# A minibinder on the helical surface of an anti-sigma B factor antagonist

The surface that this minibinder covered on the anti-sigma B factor antagonist from Micromonospora was built mostly from helices. Leucine, valine, isoleucine and methionine side chains gave it a largely nonpolar character, interspersed with serines and threonines and accompanied by arginines, aspartates and a loop tyrosine.

Target sequence: MDRSDPSVPVVRVGGDLAYASAAPLRAEVDRLLAERPRALVLDFGDLLFLDSTGLSVIVHAWREGQHAGTTIELRAVPRFLATILDMTGVTGLLQRPPADGRPGQPASGSTASA

Starting binder, 72 residues: SPEYEPYKDDVSIILDLILDRAEAAKKKSQGKKELFVSVNRAIFDSALKYGGARDQADYDRFIELAKEVLAN

The predicted pose of the binder on its target:
């Protein structure tokens, strides 16, 4: 959608996202998250194949997004990817919002809960 | 392999999530249990291809849980 907004970068993920091809995406995700954007969009409209290593990069993006305060958004998810996300349970993982979304109040810092 | 190292923690999260879901599914499976097993076996198969002994143990556990899922 708004590809020009630097606070919401969009990464196009196409072809195979698997062991032999996952490293560039992982590196790009790390680079973009270091800027702590409001959100990071992974666009899968051209994705053709995924294995466990590829899936791990999606989980990595979500986990590191939690640390950065960045919302991870999946866009244009093809049916086969939606099935993998549902059957593995990753869909439920990705639907957890970061730290309630209130600015300046990370969940661990403001609640003092163990 | 050292090239797998960057992925190990997140693959482990995925495999643990699958095992938890397989445990739940063997008790309360509904339709799509064959799709559940086939998709998650493929994820385990690809993880085992690159992993060590830990991934083999997780694979063996998943296979046992999958037998229970398909039996119900």
């Amino acid at each position: 959608m708004d590809r020009s907004d630097p606070s919401v970068p969009v990464v196009r993920v196409g072809g195979d996202l698997a062991y032999a091809s996952a490293a560039p995406l992982r590196a790009e995700v790390d680079r973009l998250l270091a800027e702590r954007p409001r959100a990071l969009v992974l666009d899968f409209g051209d994705l053709l194949f995924l294995d466990s290593t590829g899936l791990s990069v999606i989980v990595h993006a979500w986990r590191e997004g939690q640390h950065a305060g960045t919302t991870i958004e999946l866009r244009a998810v093809p049916r086969f990817l939606a099935t993998i996300l549902d059957m593995t349970g990753v869909t439920g993982l990705l639907q957890r919002p970061p730290a309630d979304g209130r600015p300046g109040q990370p969940a661990s810092g403001s609640t003092a809960s163990a | 392999s050292p090239e797998y190292e960057p992925y190990k923690d997140d693959v482990s999260i995925i495999l643990d999530l699958i095992l938890d879901r397989a445990e739940a599914a063997k008790k309360k499976s509904q339709g799509k249990k064959e799709l559940f097993v086939s998709v998650n076996r493929a994820i385990f198969d690809s993880a085992l291809k690159y992993g060590g002994a830990r991934d083999q143990a997780d694979y063996d556990r998943f296979i046992e849980l999958a037998k229970e899922v398909l039996a119900n």

The binder's first helix laid Tyr7, Asp10 and Ile14 along the target helix running from Ser52 to Arg63, then reached the region of target Thr88 with Leu17, Ile18 and Arg21. Its second helix gathered Leu35, Phe36, Val39 and Asn40 around target Met87 and continued past target Ser52 to Tyr19.

All structures and binding outcomes described here were computational predictions, and none came from an experiment. Each design was made from, and compared with, the best one so far, called the reference.

## The second helix, from target Met87 to Tyr19

The edit Leu35→Phe reduced predicted binding. Leucine had rested against target Thr83 and Met87, and phenylalanine met the same pair. The flat, larger ring may have fitted them less comfortably, although the contacts alone did not explain the loss. Leucine was retained.

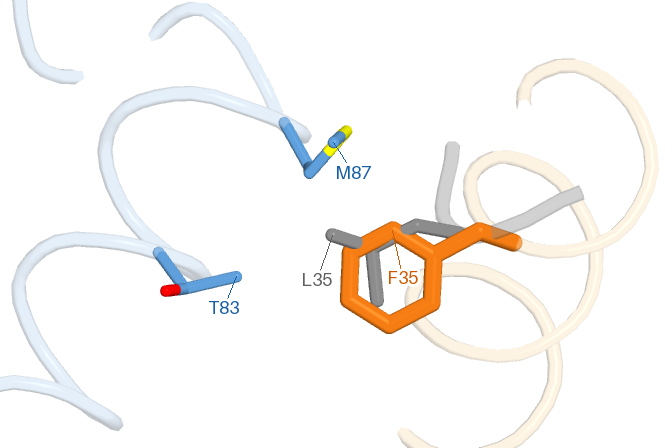
Leu35→Phe beside target Thr83 and Met87, with the old side chain in gray, the new one in orange and target residues in blue. Only one of the repeated predictions is pictured each time, with dashes for its possible hydrogen bonds; the discussion ignores those that don't recur across predictions.

Predicted binding improved with Tyr50→His, at the other end of this helix. Both rings lay against target Tyr19, so histidine preserved the aromatic contact with a smaller, more polar side chain. No new interaction accounted for the gain. This design became the reference.

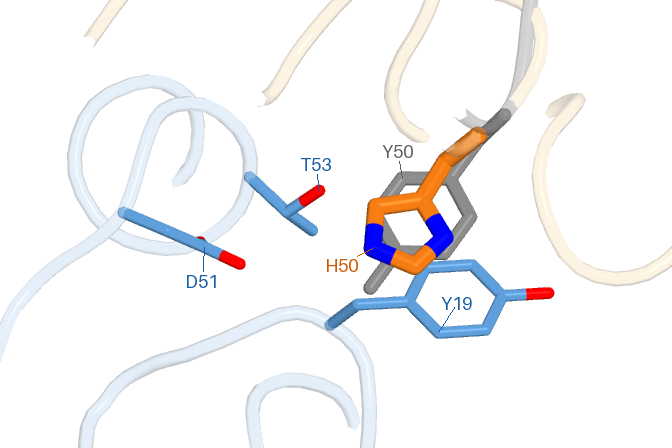
Tyr50→His with target Tyr19, Asp51 and Thr53.

Asn40→Tyr greatly reduced predicted binding and was discarded. The asparagine had made a hydrogen bond to the backbone of target Met87 while touching Thr88. The tyrosine design could not be placed reliably, leaving its contacts unknown. Plausibly, a short amide could approach the target backbone where a bulky phenol could not.

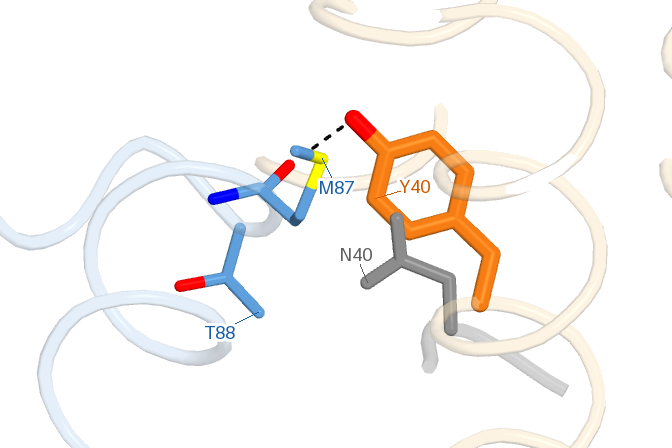
Asn40→Tyr with target Met87 and Thr88.

## Charged target residues and the turn between the binder's helices

Made together, Asp10→Glu, Lys32→Arg and Ile43→Phe reduced predicted binding. In the first helix, Glu10 kept the aspartate's salt bridge to target Arg63 and its contacts with Ser56, Val59 and His60, adding a salt bridge to Arg26 and a hydrogen bond to His60. In the second, Arg32 exchanged contact with target Met87 for a salt bridge to Asp86, and Phe43 reached target Leu55 as well as Ser52.

Binder Ser46, however, lost its hydrogen bond to the backbone of target Ser52. The larger side chains may have disturbed the seating of the second helix, but no single edit could be blamed, and none was kept.

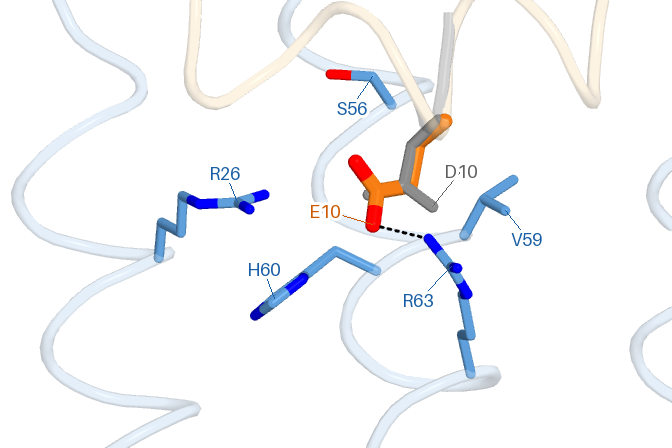
Asp10→Glu with target Arg26, Ser56, Val59, His60 and Arg63.

Lys28→Met, in the loop joining the two helices, improved predicted binding and was carried forward. Neither residue made a lasting contact with the target. Nearby, binder Arg21 gained a salt bridge to target Asp86 and lost contact with Gly89, suggesting an indirect effect, perhaps through the way the loop positioned the first helix.

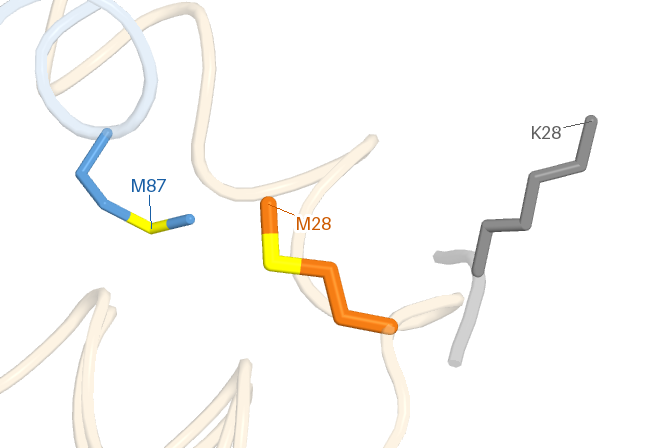
Lys28→Met with target Met87, the old binder superimposed on the new pose.

With Gln30→Lys, predicted binding was essentially unchanged, and glutamine stayed. This position, early in the second helix, had no steady partner on the target before or after, so the added positive charge apparently had little to act on.

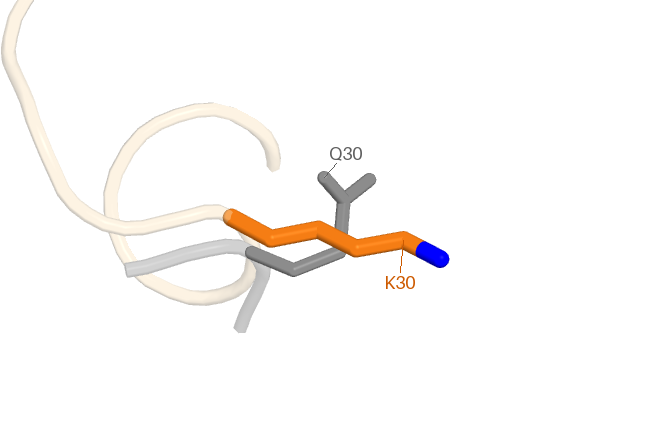
Gln30→Lys, with no target residue near enough to be drawn.

## The nonpolar surface around target Val59 and Met87

A design combining Ile14→Val, Arg21→Leu and Phe36→Leu showed greatly reduced predicted binding. Ile14 had spanned target Leu55, Ser56 and Val59, whereas valine, one carbon smaller, reached only Leu55. Leu21 touched target Thr88 but could supply neither the arginine's salt bridge to Asp86 nor its hydrogen bond to that residue's backbone. Leu36 remained on target Met87, and binder Ile13 picked up target Val59. Thinner packing and lost polar bonds were both plausible causes, and all three edits were dropped.

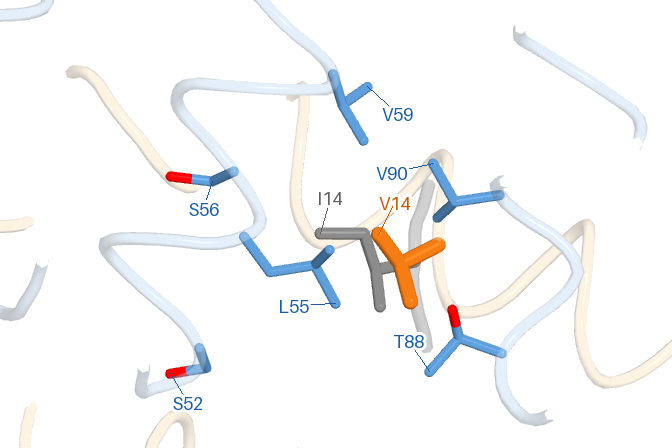
Ile14→Val with target Ser52, Leu55, Ser56, Val59, Thr88 and Val90.

Val39→Pro sharply reduced predicted binding. Valine had nestled against target Ile84 and Met87, while proline held no stable contact. Binder Leu35 also lost target Thr83, and binder Pro6 stopped packing against target Arg26. Because proline lacks the backbone NH that a helix uses for hydrogen bonding, it may have distorted the second helix as well as removing a nonpolar contact.

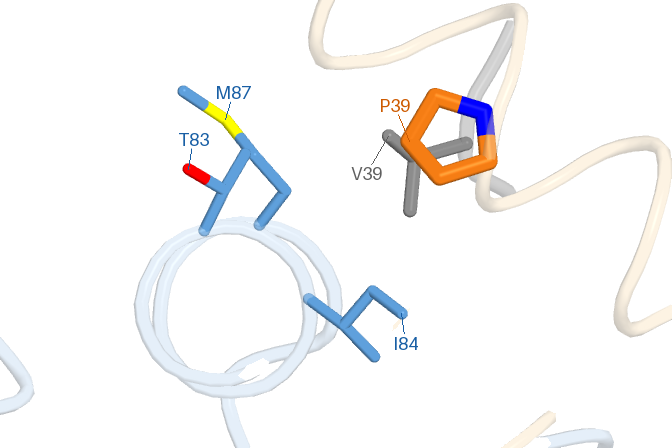
Val39→Pro with target Thr83, Ile84 and Met87.

In the first helix, Ile13→Arg left predicted binding about the same and was not adopted. Isoleucine had leaned on target Arg63, and the replacement brought a second positive charge close to it. Such a pairing is usually unfavorable, but flexible side chains exposed to water may have softened the repulsion.

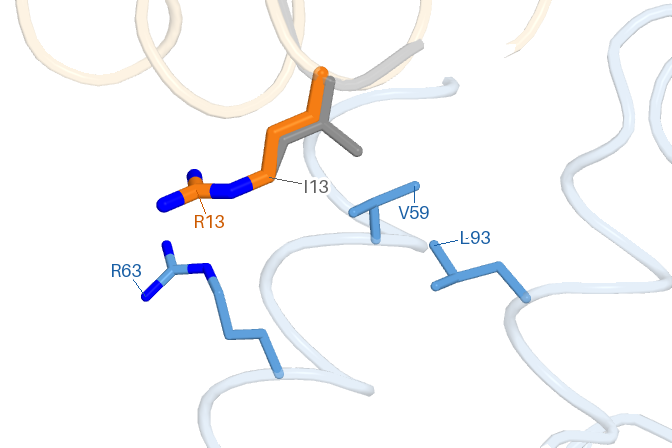
Ile13→Arg with target Val59, Arg63 and Leu93.

Predicted binding was reduced by Val39→Met. The longer side chain kept target Ile84 and Met87 and added Thr83. Farther along the helix, however, binder Ile43 lost its contact with target Ser52, and the backbone of binder Ala47 lost its hydrogen bond to the same serine. Binder Pro6 also lost its packing against target Arg26. Extra bulk at one point seemed to have loosened the fit elsewhere.

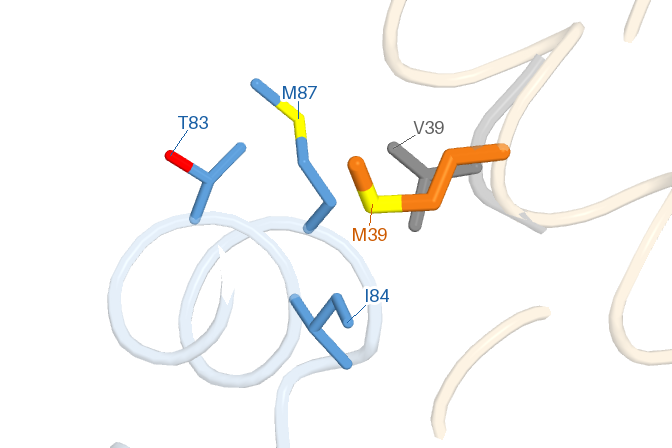
Val39→Met with target Thr83, Ile84 and Met87.

The edit Val39→Leu also reduced predicted binding. Leucine touched target Ile84 and Met87, as valine had. Binder Met28 and Lys32 gained contact with target Met87, and binder Ile18 formed a backbone-to-backbone hydrogen bond with target Thr88, but binder Asn40 no longer rested on that threonine. Taken with the proline and methionine designs, this suggested a space best filled by a compact side chain on an intact helix. Valine remained in the reference.

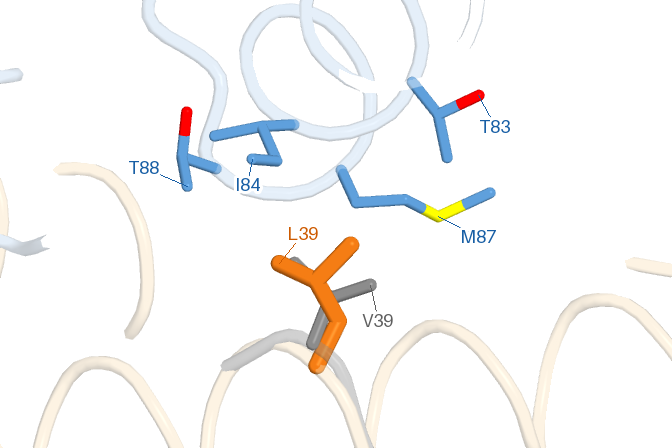
Val39→Leu with target Thr83, Ile84, Met87 and Thr88.

## Along the first helix, from target Ala23 to Leu93

Tyr7→Phe made no appreciable difference to predicted binding. Tyrosine had lain among target Ala22, Arg26, Thr53 and Val57 and made a hydrogen bond to the backbone of Ala23. Phenylalanine kept those neighbors and simply touched Ala23, while binder Pro6 lost its packing against target Arg26. The ring therefore appeared to matter more than its hydroxyl. Tyrosine was kept.

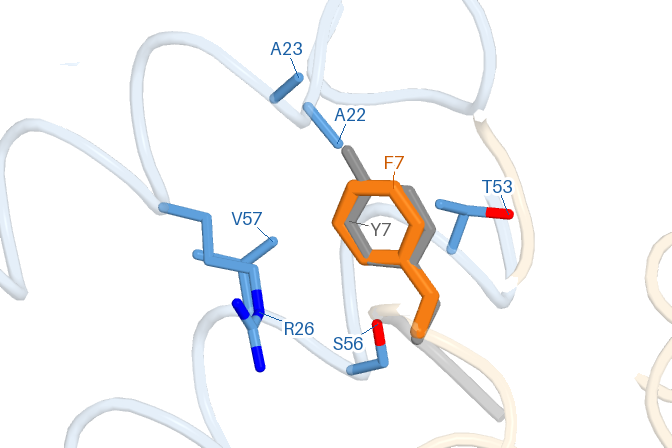
Tyr7→Phe with target Ala22, Ala23, Arg26, Thr53, Ser56 and Val57.

When Ile14→Leu, Ile18→Leu and Phe36→Val were combined, predicted binding was greatly reduced. Leu14 kept target Leu55 but traded Ser56 and Val59 for Ser52. Leu18 still met target Thr88, and Val36 still met target Met87. Binder Asp10 gained a salt bridge to target Arg26 and a hydrogen bond to His60, and binder Ile13 reached target Val59, but binder Pro6 and Leu35 lost their packing against target Arg26 and Thr83, respectively.

All three edits preserved nonpolar character, so shape and volume were the likelier problems. Like the earlier design containing Val14, this rejected one altered positions 14 and 36 together, leaving their separate contributions unresolved.

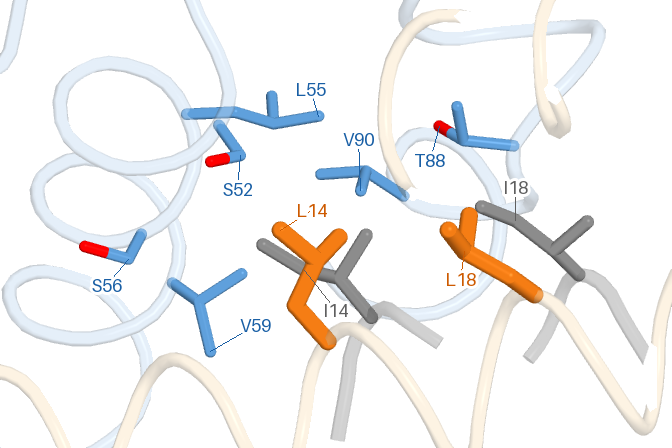
Ile14→Leu and Ile18→Leu with target Ser52, Leu55, Ser56, Val59, Thr88 and Val90.

Predicted binding held roughly steady with Ile13→Trp, and the reference stood. The indole lay against target Val59 and Leu93 in place of isoleucine's contact with Arg63. Binder Leu17 and Arg21 both gained target Gly89, but the former lost target Leu93 and the latter its salt bridge to target Asp86, while binder Asp10 lost target His60. The gains and losses may have offset one another.

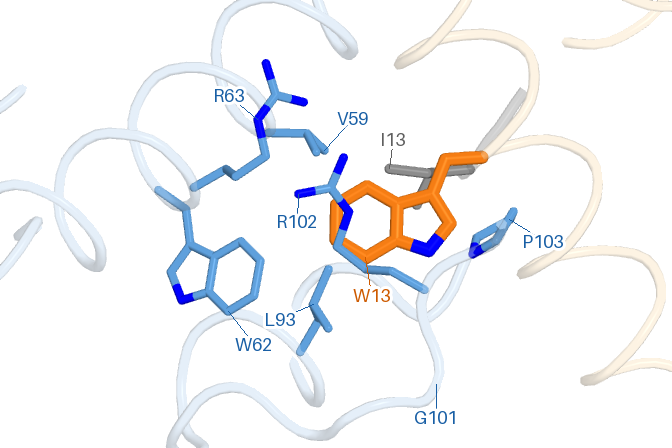
Ile13→Trp with nearby target residues, including Val59, Trp62, Arg63 and Leu93.

## The margins of the interface and the scaffold behind it

Ala22→Met, Arg41→Lys and Asp55→Ile, in the binder's first, second and third helices, together improved predicted binding. None of these positions had a steady target contact before or after. Elsewhere, binder Lys32 settled against target Met87, binder Ser46 against target Asp51, and binder Arg21 against target Gly89, giving up its salt bridge to Asp86. The edits may have adjusted how the helices were presented, though the contacts did not identify which mattered. All three entered the reference.

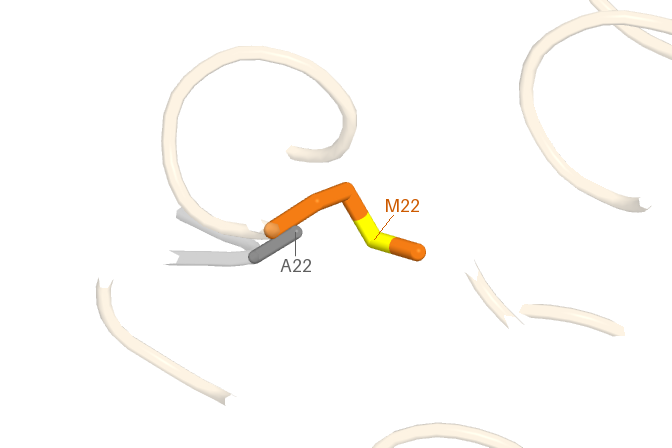
Ala22→Met, with no target residue close enough to appear.

His50→Tyr, which restored the starting residue, left predicted binding practically unchanged. Either ring again lay against target Tyr19. Histidine was retained, but its earlier advantage did not recur, so that advantage may have depended on the rest of the sequence.

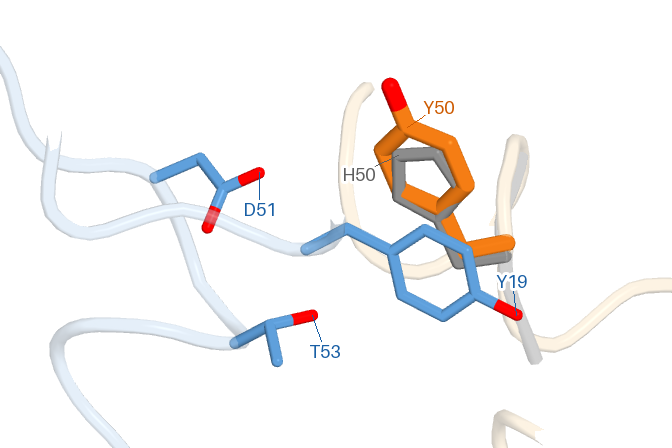
His50→Tyr with target Tyr19, Asp51 and Thr53.

After Ile13→Leu, predicted binding was much as before, and isoleucine stayed. Both isomers only grazed target Val59, Arg63 and Leu93. Alongside the similar outcomes for arginine and tryptophan, this pointed to a peripheral position with little preference for size or charge.

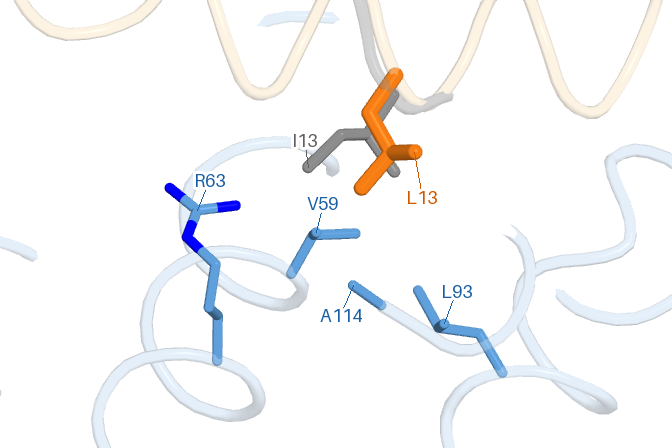
Ile13→Leu with target Val59, Arg63, Leu93 and Ala114.

## The whole interface

The best design carried Ala22→Met, Lys28→Met, Arg41→Lys, Tyr50→His and Asp55→Ile. Its predicted binding was greatly improved over that of the starting binder, and its interface was modelled with confidence. Of the five altered residues, only His50 steadily touched the target.

Final binder sequence: SPEYEPYKDDVSIILDLILDRMEAAKKMSQGKKELFVSVNKAIFDSALKHGGARIQADYDRFIELAKEVLAN

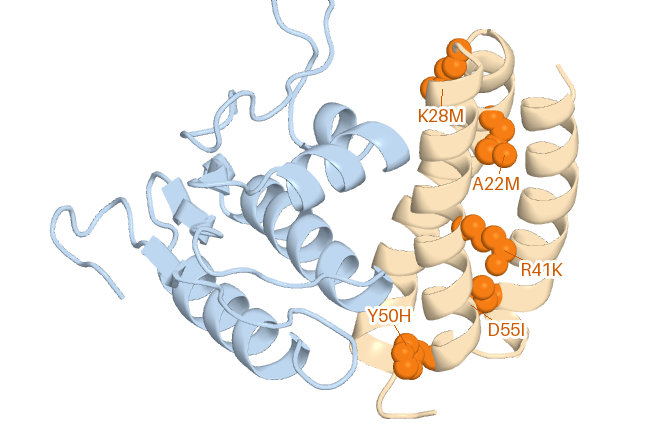
The final complex, with the target in pale blue, the binder in pale orange and side chains that differ from the start as orange spheres.

The predictions favored a binder that preserved the close fit of its two contact helices. On the first, that meant an aromatic ring at position 7, either tyrosine or phenylalanine, and isoleucine at 14 across target Leu55, Ser56 and Val59. The best design also kept Asp10 paired with target Arg63, nonpolar Leu17 and Ile18 near target Val90 and Thr88, and Arg21 bonded to the backbone of target Asp86. Positions 10, 14, 18 and 21 were changed only in combinations, and 17 not at all, so their individual requirements remained inferences.

On the second helix, the predictions favored leucine at 35, compact valine at 39 and a hydrogen-bonding asparagine at 40, all around target Met87. Phe36 completed that cluster, although it was never edited alone. Binder Ile43, Ser46 and Ala47 held target Ser52, and either histidine or tyrosine at 50 served against target Tyr19.

The changes to avoid were proline or longer side chains at 39, bulky rings at 35 and 40, and joint reshaping of the nonpolar residues at 14 and 36. Position 13 tolerated varied chemistry, and added salt bridges did not guarantee a gain. Predicted improvement came from edits at the margin of the interface or outside it, with the central side chains left in place.